Target, recombination endonuclease VII from Hyphomicrobiales: MKRTYEPTRPCKHGHMLRYVGSNNCVECSDLARLRRREKAKEVRLLKLYGIDFKRREEMAIAQDFKCAICRDDFTDNRAMHVDHCHATGDVRGLLCSNCNQAIGLLQDNPEIIRSAADYVELHQKRAA

Starting nanobody, numbered sequentially along its chain: DVQLQASGGGSVQAGGSLRLSCVASQNILNFFYIGWYRQVPGSQRERVALIYNDLLSYAGSVEGRFTISRDNAKNSIYLQMNNLKPEDSAVYYCRAAKKSVYWGQGTQVTVSS

In silico complex, binder last:
Amino acid sequence: MKRTYEPTRPCKHGHMLRYVGSNNCVECSDLARLRRREKAKEVRLLKLYGIDFKRREEMAIAQDFKCAICRDDFTDNRAMHVDHCHATGDVRGLLCSNCNQAIGLLQDNPEIIRSAADYVELHQKRAA
Amino acid sequence: DVQLQASGGGSVQAGGSLRLSCVASQNILNFFYIGWYRQVPGSQRERVALIYNDLLSYAGSVEGRFTISRDNAKNSIYLQMNNLKPEDSAVYYCRAAKKSVYWGQGTQVTVSS
């Protein structure tokens, strides 16, 4: 855990916070660390799914940062799961963790998923 | 909690320019995304310009005319709007995400023919 202090002058990018000891700018260091993490995720995505970080960013924007199924908001990059068709390997979109797991547990099968929806709807009518 | 305060709206003639500002109550460096949306009455809010990681994204209708930028020292983003058209008239909102989605209060932009 690193302590911070306010310097008497800003860094060359105008920031006013530094780490004690190293005297490095907190904001510049944090941005650099964030960029390294994001690059590492890009390499993993390319390896696993054949998708670069730019395409994932484009999907996020196209979906307005919402899950393609439930429309819940994504609030960080870790919440966005790349979904792909088990049969073809094609990337379909970005899902939240819950929707991604749910369609996988239902075997990526539309008939099973539709039956689950019908089951839930039936019991909502009984409760109403 | 994050508060976003948009300002800089007003009335201009077609072909004119305006610069919108949005000030966040917290450091914007760690936001997931931040940008500008607009709304014409009776329509849903639409994305205008966005900063997401190092990517700047623009709606096709404003590309080449609008520029989003940020000043991390002032916790602010800006929207420079050039060559304004009557169809750009709307209430403009800043939007950001950090654990939750936050909306600023709108600022009205009116472009006269």
């Amino acid at each position: 855990m690193k302590r911070t202090y306010e310097p008497t002058r800003p860094c060359k990018h105008g920031h006013m916070l530094r780490y004690v000891g190293s005297n490095n700018c907190v904001e510049c260091s944090d941005l650099a660390r964030l960029r390294r993490r994001e690059k590492a995720k890009e390499v993993r995505l390319l390896k696993l799914y054949g998708i670069d970080f730019k395409r994932r960013e484009e999907m996020a924007i196209a979906q307005d940062f919402k899950c393609a199924i439930c429309r819940d908001d994504f609030t960080d990059n870790r919440a966005m799961h790349v979904d792909h068709c088990h049969a073809t390997g094609d990337v379909r979109g970005l899902l939240c963790s819950n929707c991604n797991q749910a369609i996988g547990l239902l075997q990526d099968n539309p008939e099973i998923i539709r039956s689950a929806a019908d089951y839930v709807e039936l019991h909502q009518k009984r409760a109403a | 909690d994050v508060q976003l305060q948009a300002s800089g709206g007003g009335s201009v003639q077609a072909g004119g320019s305006l610069r919108l500002s949005c000030v966040a109550s917290q450091n914007i460096l760690n936001f997931f995304y931040i940008g500008w949306y607009r709304q014409v009455p009776g329509s849903q809010r639409e994305r205008v310009a966005l900063i997401y990681n190092d990517l700047l994204s623009y709606a096709g209708s404003v590309e080449g005319r609008f520029t989003i930028s940020r000043d991390n020292a002032k916790n602010s983003i800006y929207l420079q709007m050039n060559n304004l058209k009557p169809e750009d008239s709307a209430v403009y909102y800043c939007r950001a995400a950090k654990k939750s989605v936050y909306w600023g209060q709108g600022t009205q932009v009116t472009v006269s023919s």

Nothing here comes from an assay: all structures and effects on binding are a model's predictions.

## Mutant 1

Problem: The starting nanobody is the first template. What do Y52W in CDR2 and S100D in CDR3 do?

Solution: The pair is predicted to be harmful, and no reliable pose emerges. The template's Tyr52 lies against target Glu57, Ala60, Ile61 and Phe65 and hydrogen-bonds to Asn77. Tryptophan is bulkier and lacks that hydroxyl. Ser100 only grazes target Thr75, but aspartate adds charge near an acidic loop, so either substitution could be responsible.

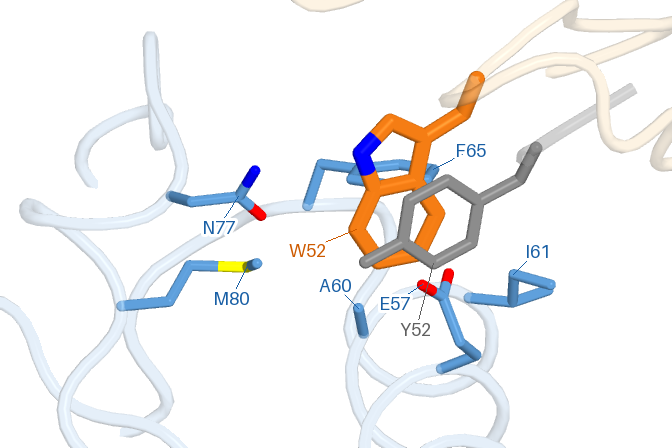
Y52W near target Glu57, Ile61, Phe65 and Asn77, with the old side chain gray, the new one orange and the target blue. Throughout, dashed lines are the polar contacts of just the one model drawn; the text goes by what most predictions agree on, which may be fewer bonds.

## Mutant 2

Problem: How does CDR3 respond to A97D, S100T and V101A?

Solution: The mutant scores far below the template, with no dependable pose. Shortening Val101 may sacrifice its packing on target Asp73, while Asp97 brings negative charge to the same acidic loop. Thr100 alters only a glancing contact.

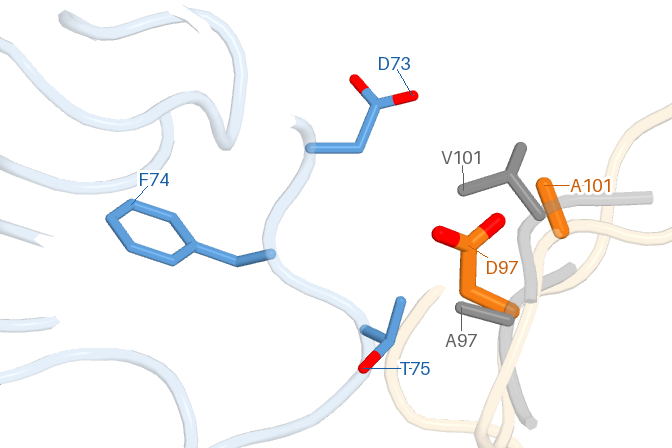
V101A and A97D beside target Asp73, Phe74 and Thr75.

## Mutant 3

Problem: What follows from F32N in CDR1 with K99T in CDR3?

Solution: They are predicted to impair binding severely, leaving the pose uncertain. The template's Phe32 nestles among target Phe65, Phe74, Thr75, Asp76, Asn77 and Met80, a space that small, polar asparagine probably cannot fill. Thr99 might also disturb the backbone hydrogen bond from Lys99 to target Thr75.

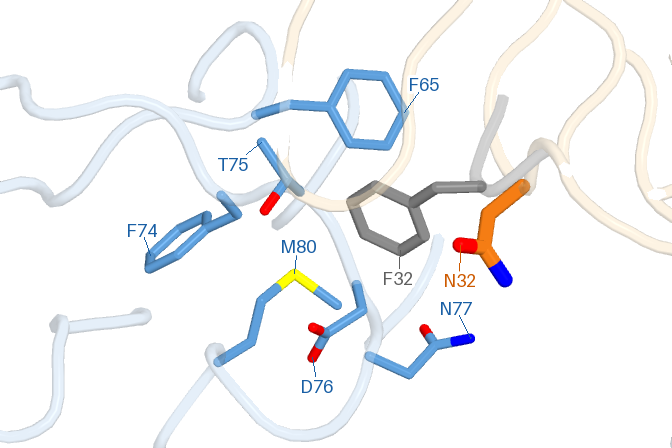
F32N overlaid on the earlier pose, among target Phe65, Phe74 and Met80.

## Mutant 4

Problem: What is the effect of L55I in CDR2 with R95K and K99G in CDR3?

Solution: The trio is predicted to be helpful and becomes the template. Ile55 keeps leucine's contact with target Ile61 and adds Glu57. Gly99 gains a backbone-to-backbone hydrogen bond with target Thr75, perhaps because glycine lets the loop settle closer. These gains apparently outweigh the losses: Lys95 lacks arginine's salt bridges to target Asp64 and Asp73 and remains near the like-charged Lys66, and binder Leu50 leaves Ile61. No substitution can be credited alone.

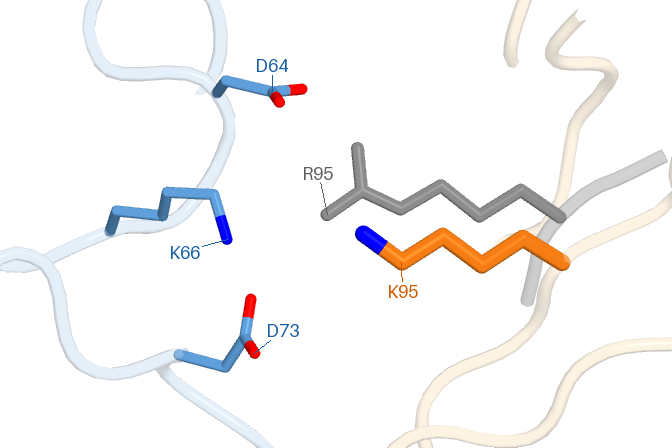
R95K near target Asp64, Lys66 and Asp73.

## Mutant 5

Problem: How does Y52H in CDR2 fare alongside K95Y in CDR3?

Solution: This mutant scores far below the template and cannot be placed confidently. Histidine's smaller ring may fail to reproduce Tyr52's packing and its hydrogen bond to target Asn77. Tyr95 removes a positive charge near target Lys66 but adds bulk that may fit poorly.

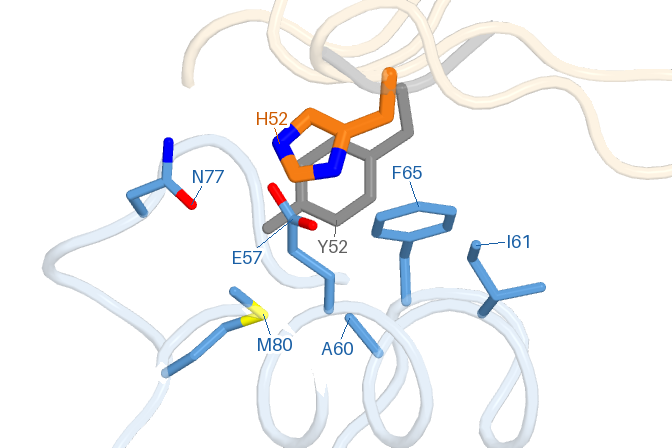
Y52H overlaid on the earlier pose, near target Ile61, Phe65 and Asn77.

## Mutant 6

Problem: What happens with Y33F in CDR1 and L50Y in CDR2?

Solution: The pair is predicted to be very harmful. Both positions still touch target Phe65, and binder Asn72 gains contact with Glu27. However, target Ile61 loses its backbone hydrogen bond from framework Arg47 and its packing with binder Tyr52. The larger Tyr50 may be displacing its neighbours.

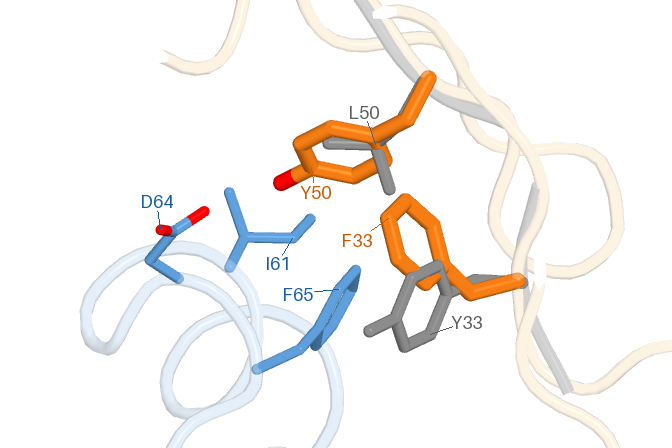
Y33F and L50Y near target Ile61, Asp64 and Phe65, with the old binder overlaid on the new pose.

## Mutant 7

Problem: How do F32R and Y33F in CDR1 combine with N53W in CDR2?

Solution: Together they are predicted to impair binding greatly, and no clear pose forms. Arg32 puts a charge where a ring met target Phe65 and Met80. Trp53 replaces a small hydrogen-bond partner of target Glu57, and Phe33 drops a hydroxyl. Their shares cannot be separated.

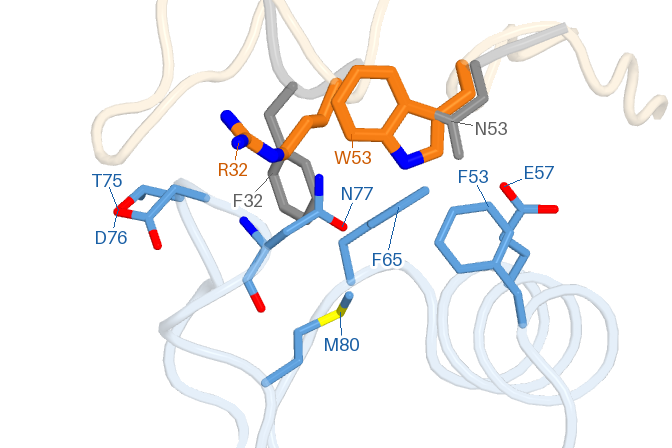
F32R and N53W overlaid on the earlier pose, near target Glu57, Phe65 and Met80.

## Mutant 8

Problem: Where do N53Q and I55N in CDR2, plus G99T in CDR3, leave the design?

Solution: It scores far below the template, without a trustworthy pose. Gln53 lengthens the side chain bonded to target Glu57, and polar Asn55 seems ill suited to target Ile61. Branched threonine may restrict the backbone shape that lets Gly99 pair with target Thr75.

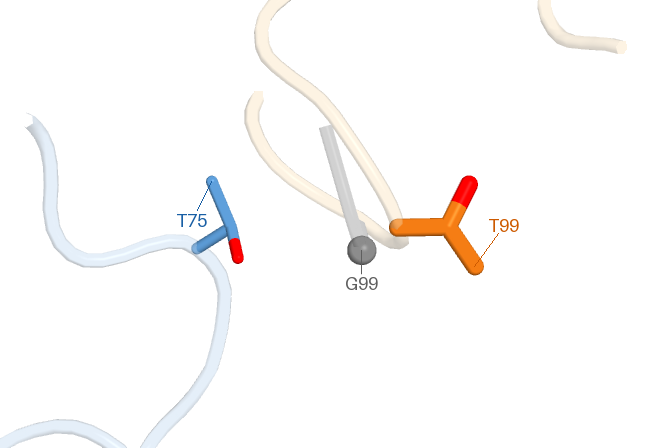
G99T overlaid on the earlier pose, beside target Thr75.

## Mutant 9

Problem: What comes of S57R in CDR2 with A97R and G99H in CDR3?

Solution: The combination is predicted to be harmful. Arg57 retains contact with target Ile61, and Arg97 gains a salt bridge to Asp73. But His99 merely brushes target Thr75, losing glycine's hydrogen bonds, and framework Tyr37 and Arg47 lose theirs to target Asp64 and Ile61. The new charge pair apparently cannot compensate.

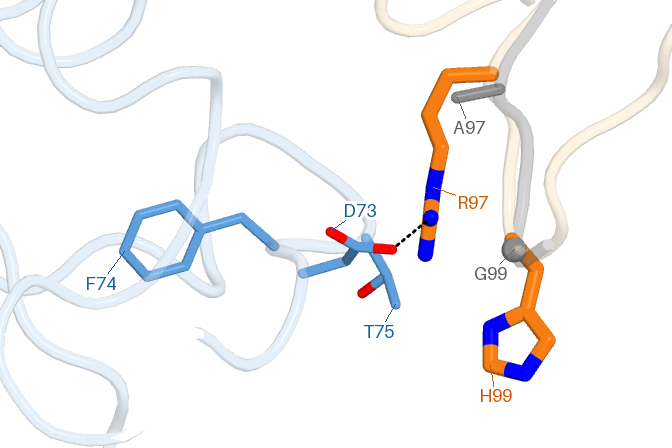
A97R and G99H near target Asp73, Phe74 and Thr75, with the old binder overlaid on the new pose.

## Mutant 10

Problem: What do L50G in CDR2 and A97S in CDR3 do?

Solution: They are predicted to impair binding. Ser97, like alanine, hardly reaches the target, whereas Gly50 gives up leucine's packing on target Phe65. The pose shifts, and target Ile61 loses the Arg47 hydrogen bond and its packing with binder Tyr52 and Ile55. Leu50 probably supports this whole patch.

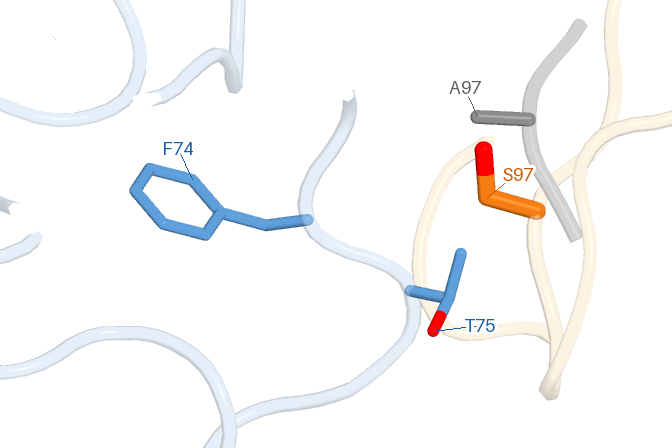
A97S beside target Phe74 and Thr75.

## Mutant 11

Problem: How does CDR2 respond to L50P and S57L?

Solution: The mutant scores far below the template. Pro50 still touches target Phe65 and Leu57 still touches Ile61, so the contacts do not explain the drop. Proline may strain the binder's backbone.

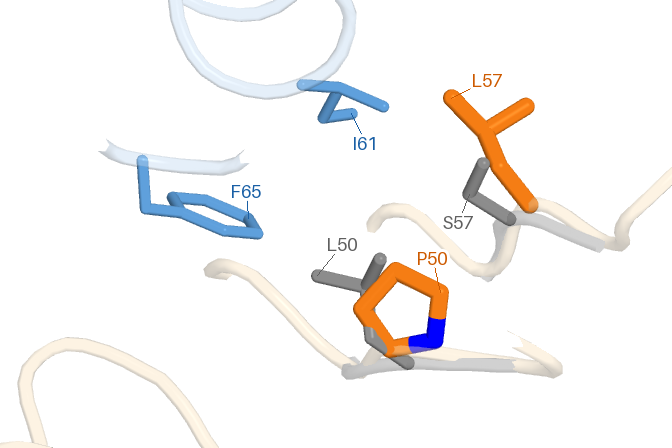
S57L and L50P near target Ile61 and Phe65, with the old binder overlaid on the new pose.

## Mutant 12

Problem: What is the effect of S57Y in CDR2 with A97V in CDR3?

Solution: The pair is predicted to be harmless, scoring about level with the template, which is kept. Tyr57 meets target Ile61 as serine did, and Val97 firms up a marginal contact with Thr75 without evident net benefit.

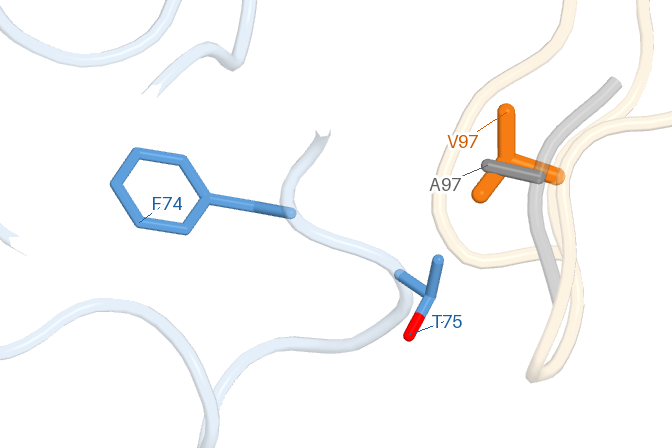
A97V near target Phe74 and Thr75, with the old binder overlaid on the new pose.

## Mutant 13

Problem: What if S57Y is paired with F31L in CDR1?

Solution: This pair is predicted to improve binding and becomes the template. Tyr57 again rests on target Ile61, while neither Phe31 nor Leu31 holds a lasting target contact. The contacts leave the gain unexplained. Leu31 might help indirectly, or Val97 might have masked a benefit of Tyr57 in mutant 12.

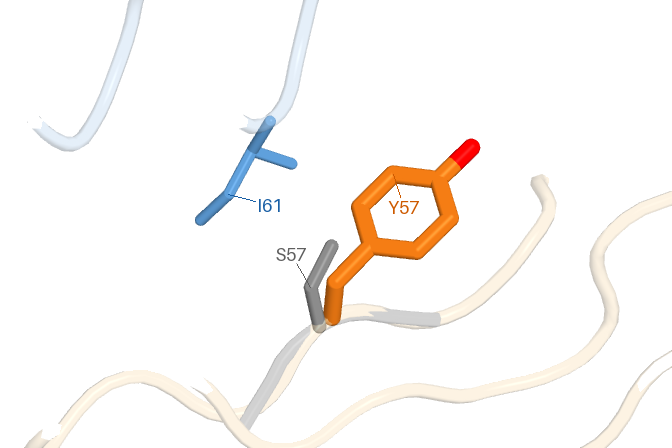
S57Y beside target Ile61.

## Mutant 14

Problem: How does F32R in CDR1 fare with N53K and I55N in CDR2?

Solution: The set is predicted to be very harmful. Arg32 forms a salt bridge with target Asp76 but abandons Phe65, Phe74, Asn77 and Met80. Lys53 loses target Glu57, while Asn55 hydrogen-bonds to it but leaves Ile61. The Tyr52 bond to target Asn77 and the Gly99 backbone pairing also vanish. New polar contacts seem a poor exchange for these losses.

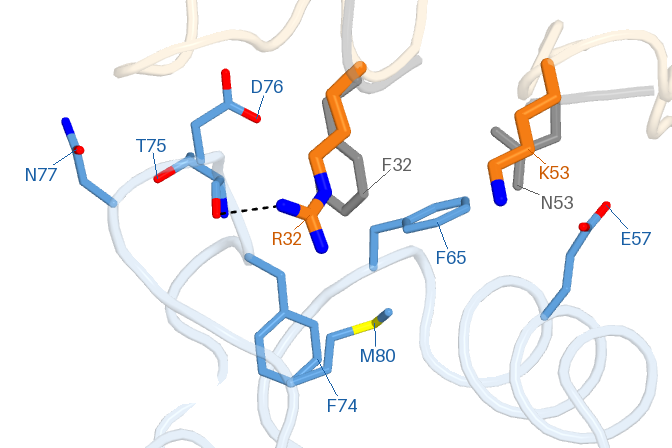
F32R and N53K near target Glu57, Phe65, Asp76 and Met80.

## Mutant 15

Problem: What follows from F32L, I55H and V101S, one in each CDR?

Solution: The result scores far below the template. Leu32 keeps target Thr75, Asp76 and Asn77 but misses Phe65, Phe74 and Met80, suggesting that hydrophobicity alone is insufficient here. His55 trades packing on target Ile61 for a hydrogen bond to Glu57, and Ser101 trades packing on Asp73 for a hydrogen bond to it.

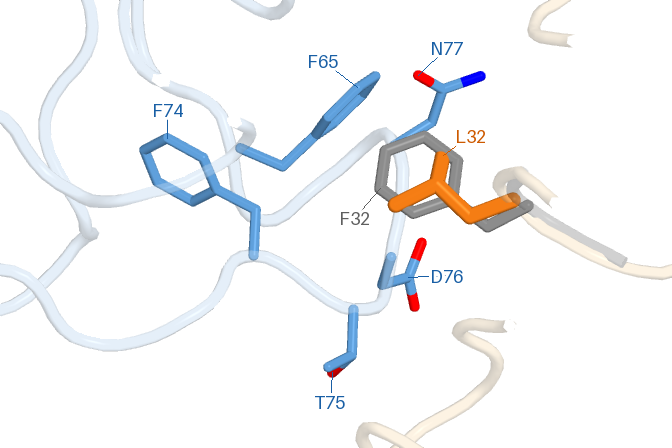
F32L near target Phe65, Phe74 and Asn77, with the old binder overlaid on the new pose.

## Mutant 16

Problem: What happens with L50Y in CDR2 plus G99F and S100G in CDR3?

Solution: They are predicted to impair binding severely, and the nanobody docks differently. Tyr50 meets target Ile61 instead of Phe65, Phe99 meets Glu38 instead of bonding to Thr75, and Gly100 skims Asp76. The two new rings may not fit the earlier arrangement.

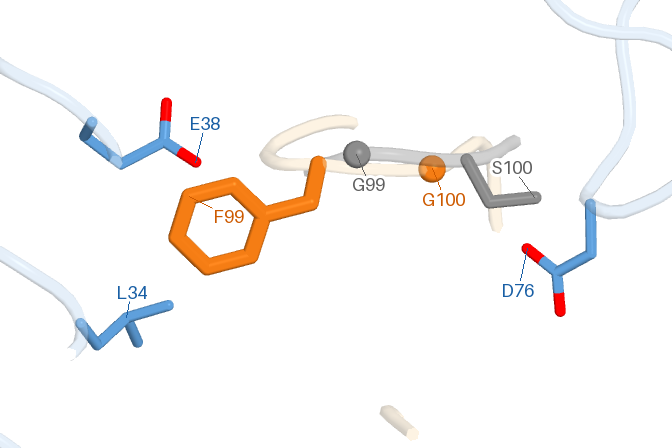
G99F and S100G near target Leu34, Glu38 and Asp76, with the old binder overlaid on the new pose.

## What the target wants

Mutant 13 is the best design, carrying F31L, L55I, S57Y, R95K and K99G. It scores far above the start, and its predicted interface is moderately confident.

Final sequence: DVQLQASGGGSVQAGGSLRLSCVASQNILNLFYIGWYRQVPGSQRERVALIYNDILYYAGSVEGRFTISRDNAKNSIYLQMNNLKPEDSAVYYCKAAKGSVYWGQGTQVTVSS

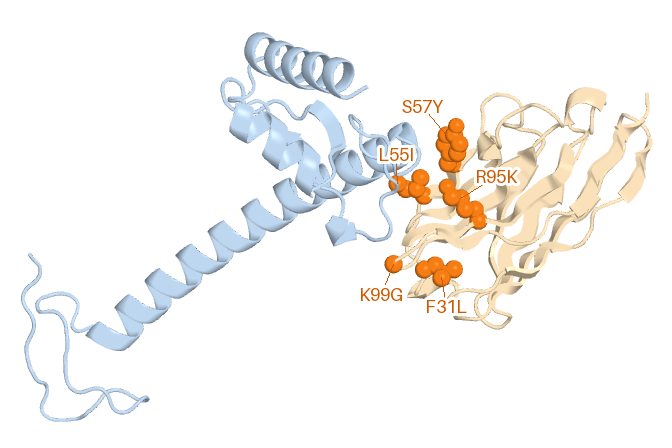
The final complex, with the target pale blue, the binder pale orange and the substituted side chains as orange spheres.

The predictions favor nonpolar packing around target Ile61, Phe65, Phe74 and Met80. On the binder, that means aromatic Phe32 and Tyr33, medium-sized Leu50, and Ile55 and Tyr57 against the helix bearing Ile61. Tyr52 contributes both a ring and a hydrogen bond to target Asn77.

Around this core, they favor keeping Asn53 bonded to target Glu57, framework Tyr37 and Arg47 engaging Asp64 and the Ile61 backbone, flexible Gly99 pairing with Thr75, and Val101 resting on Asp73.

They disfavor replacing Phe32, Leu50 or Tyr52, putting a side chain back on Gly99, and trading packing for salt bridges or hydrogen bonds. Because every mutant combines substitutions, these preferences for individual positions remain inferences.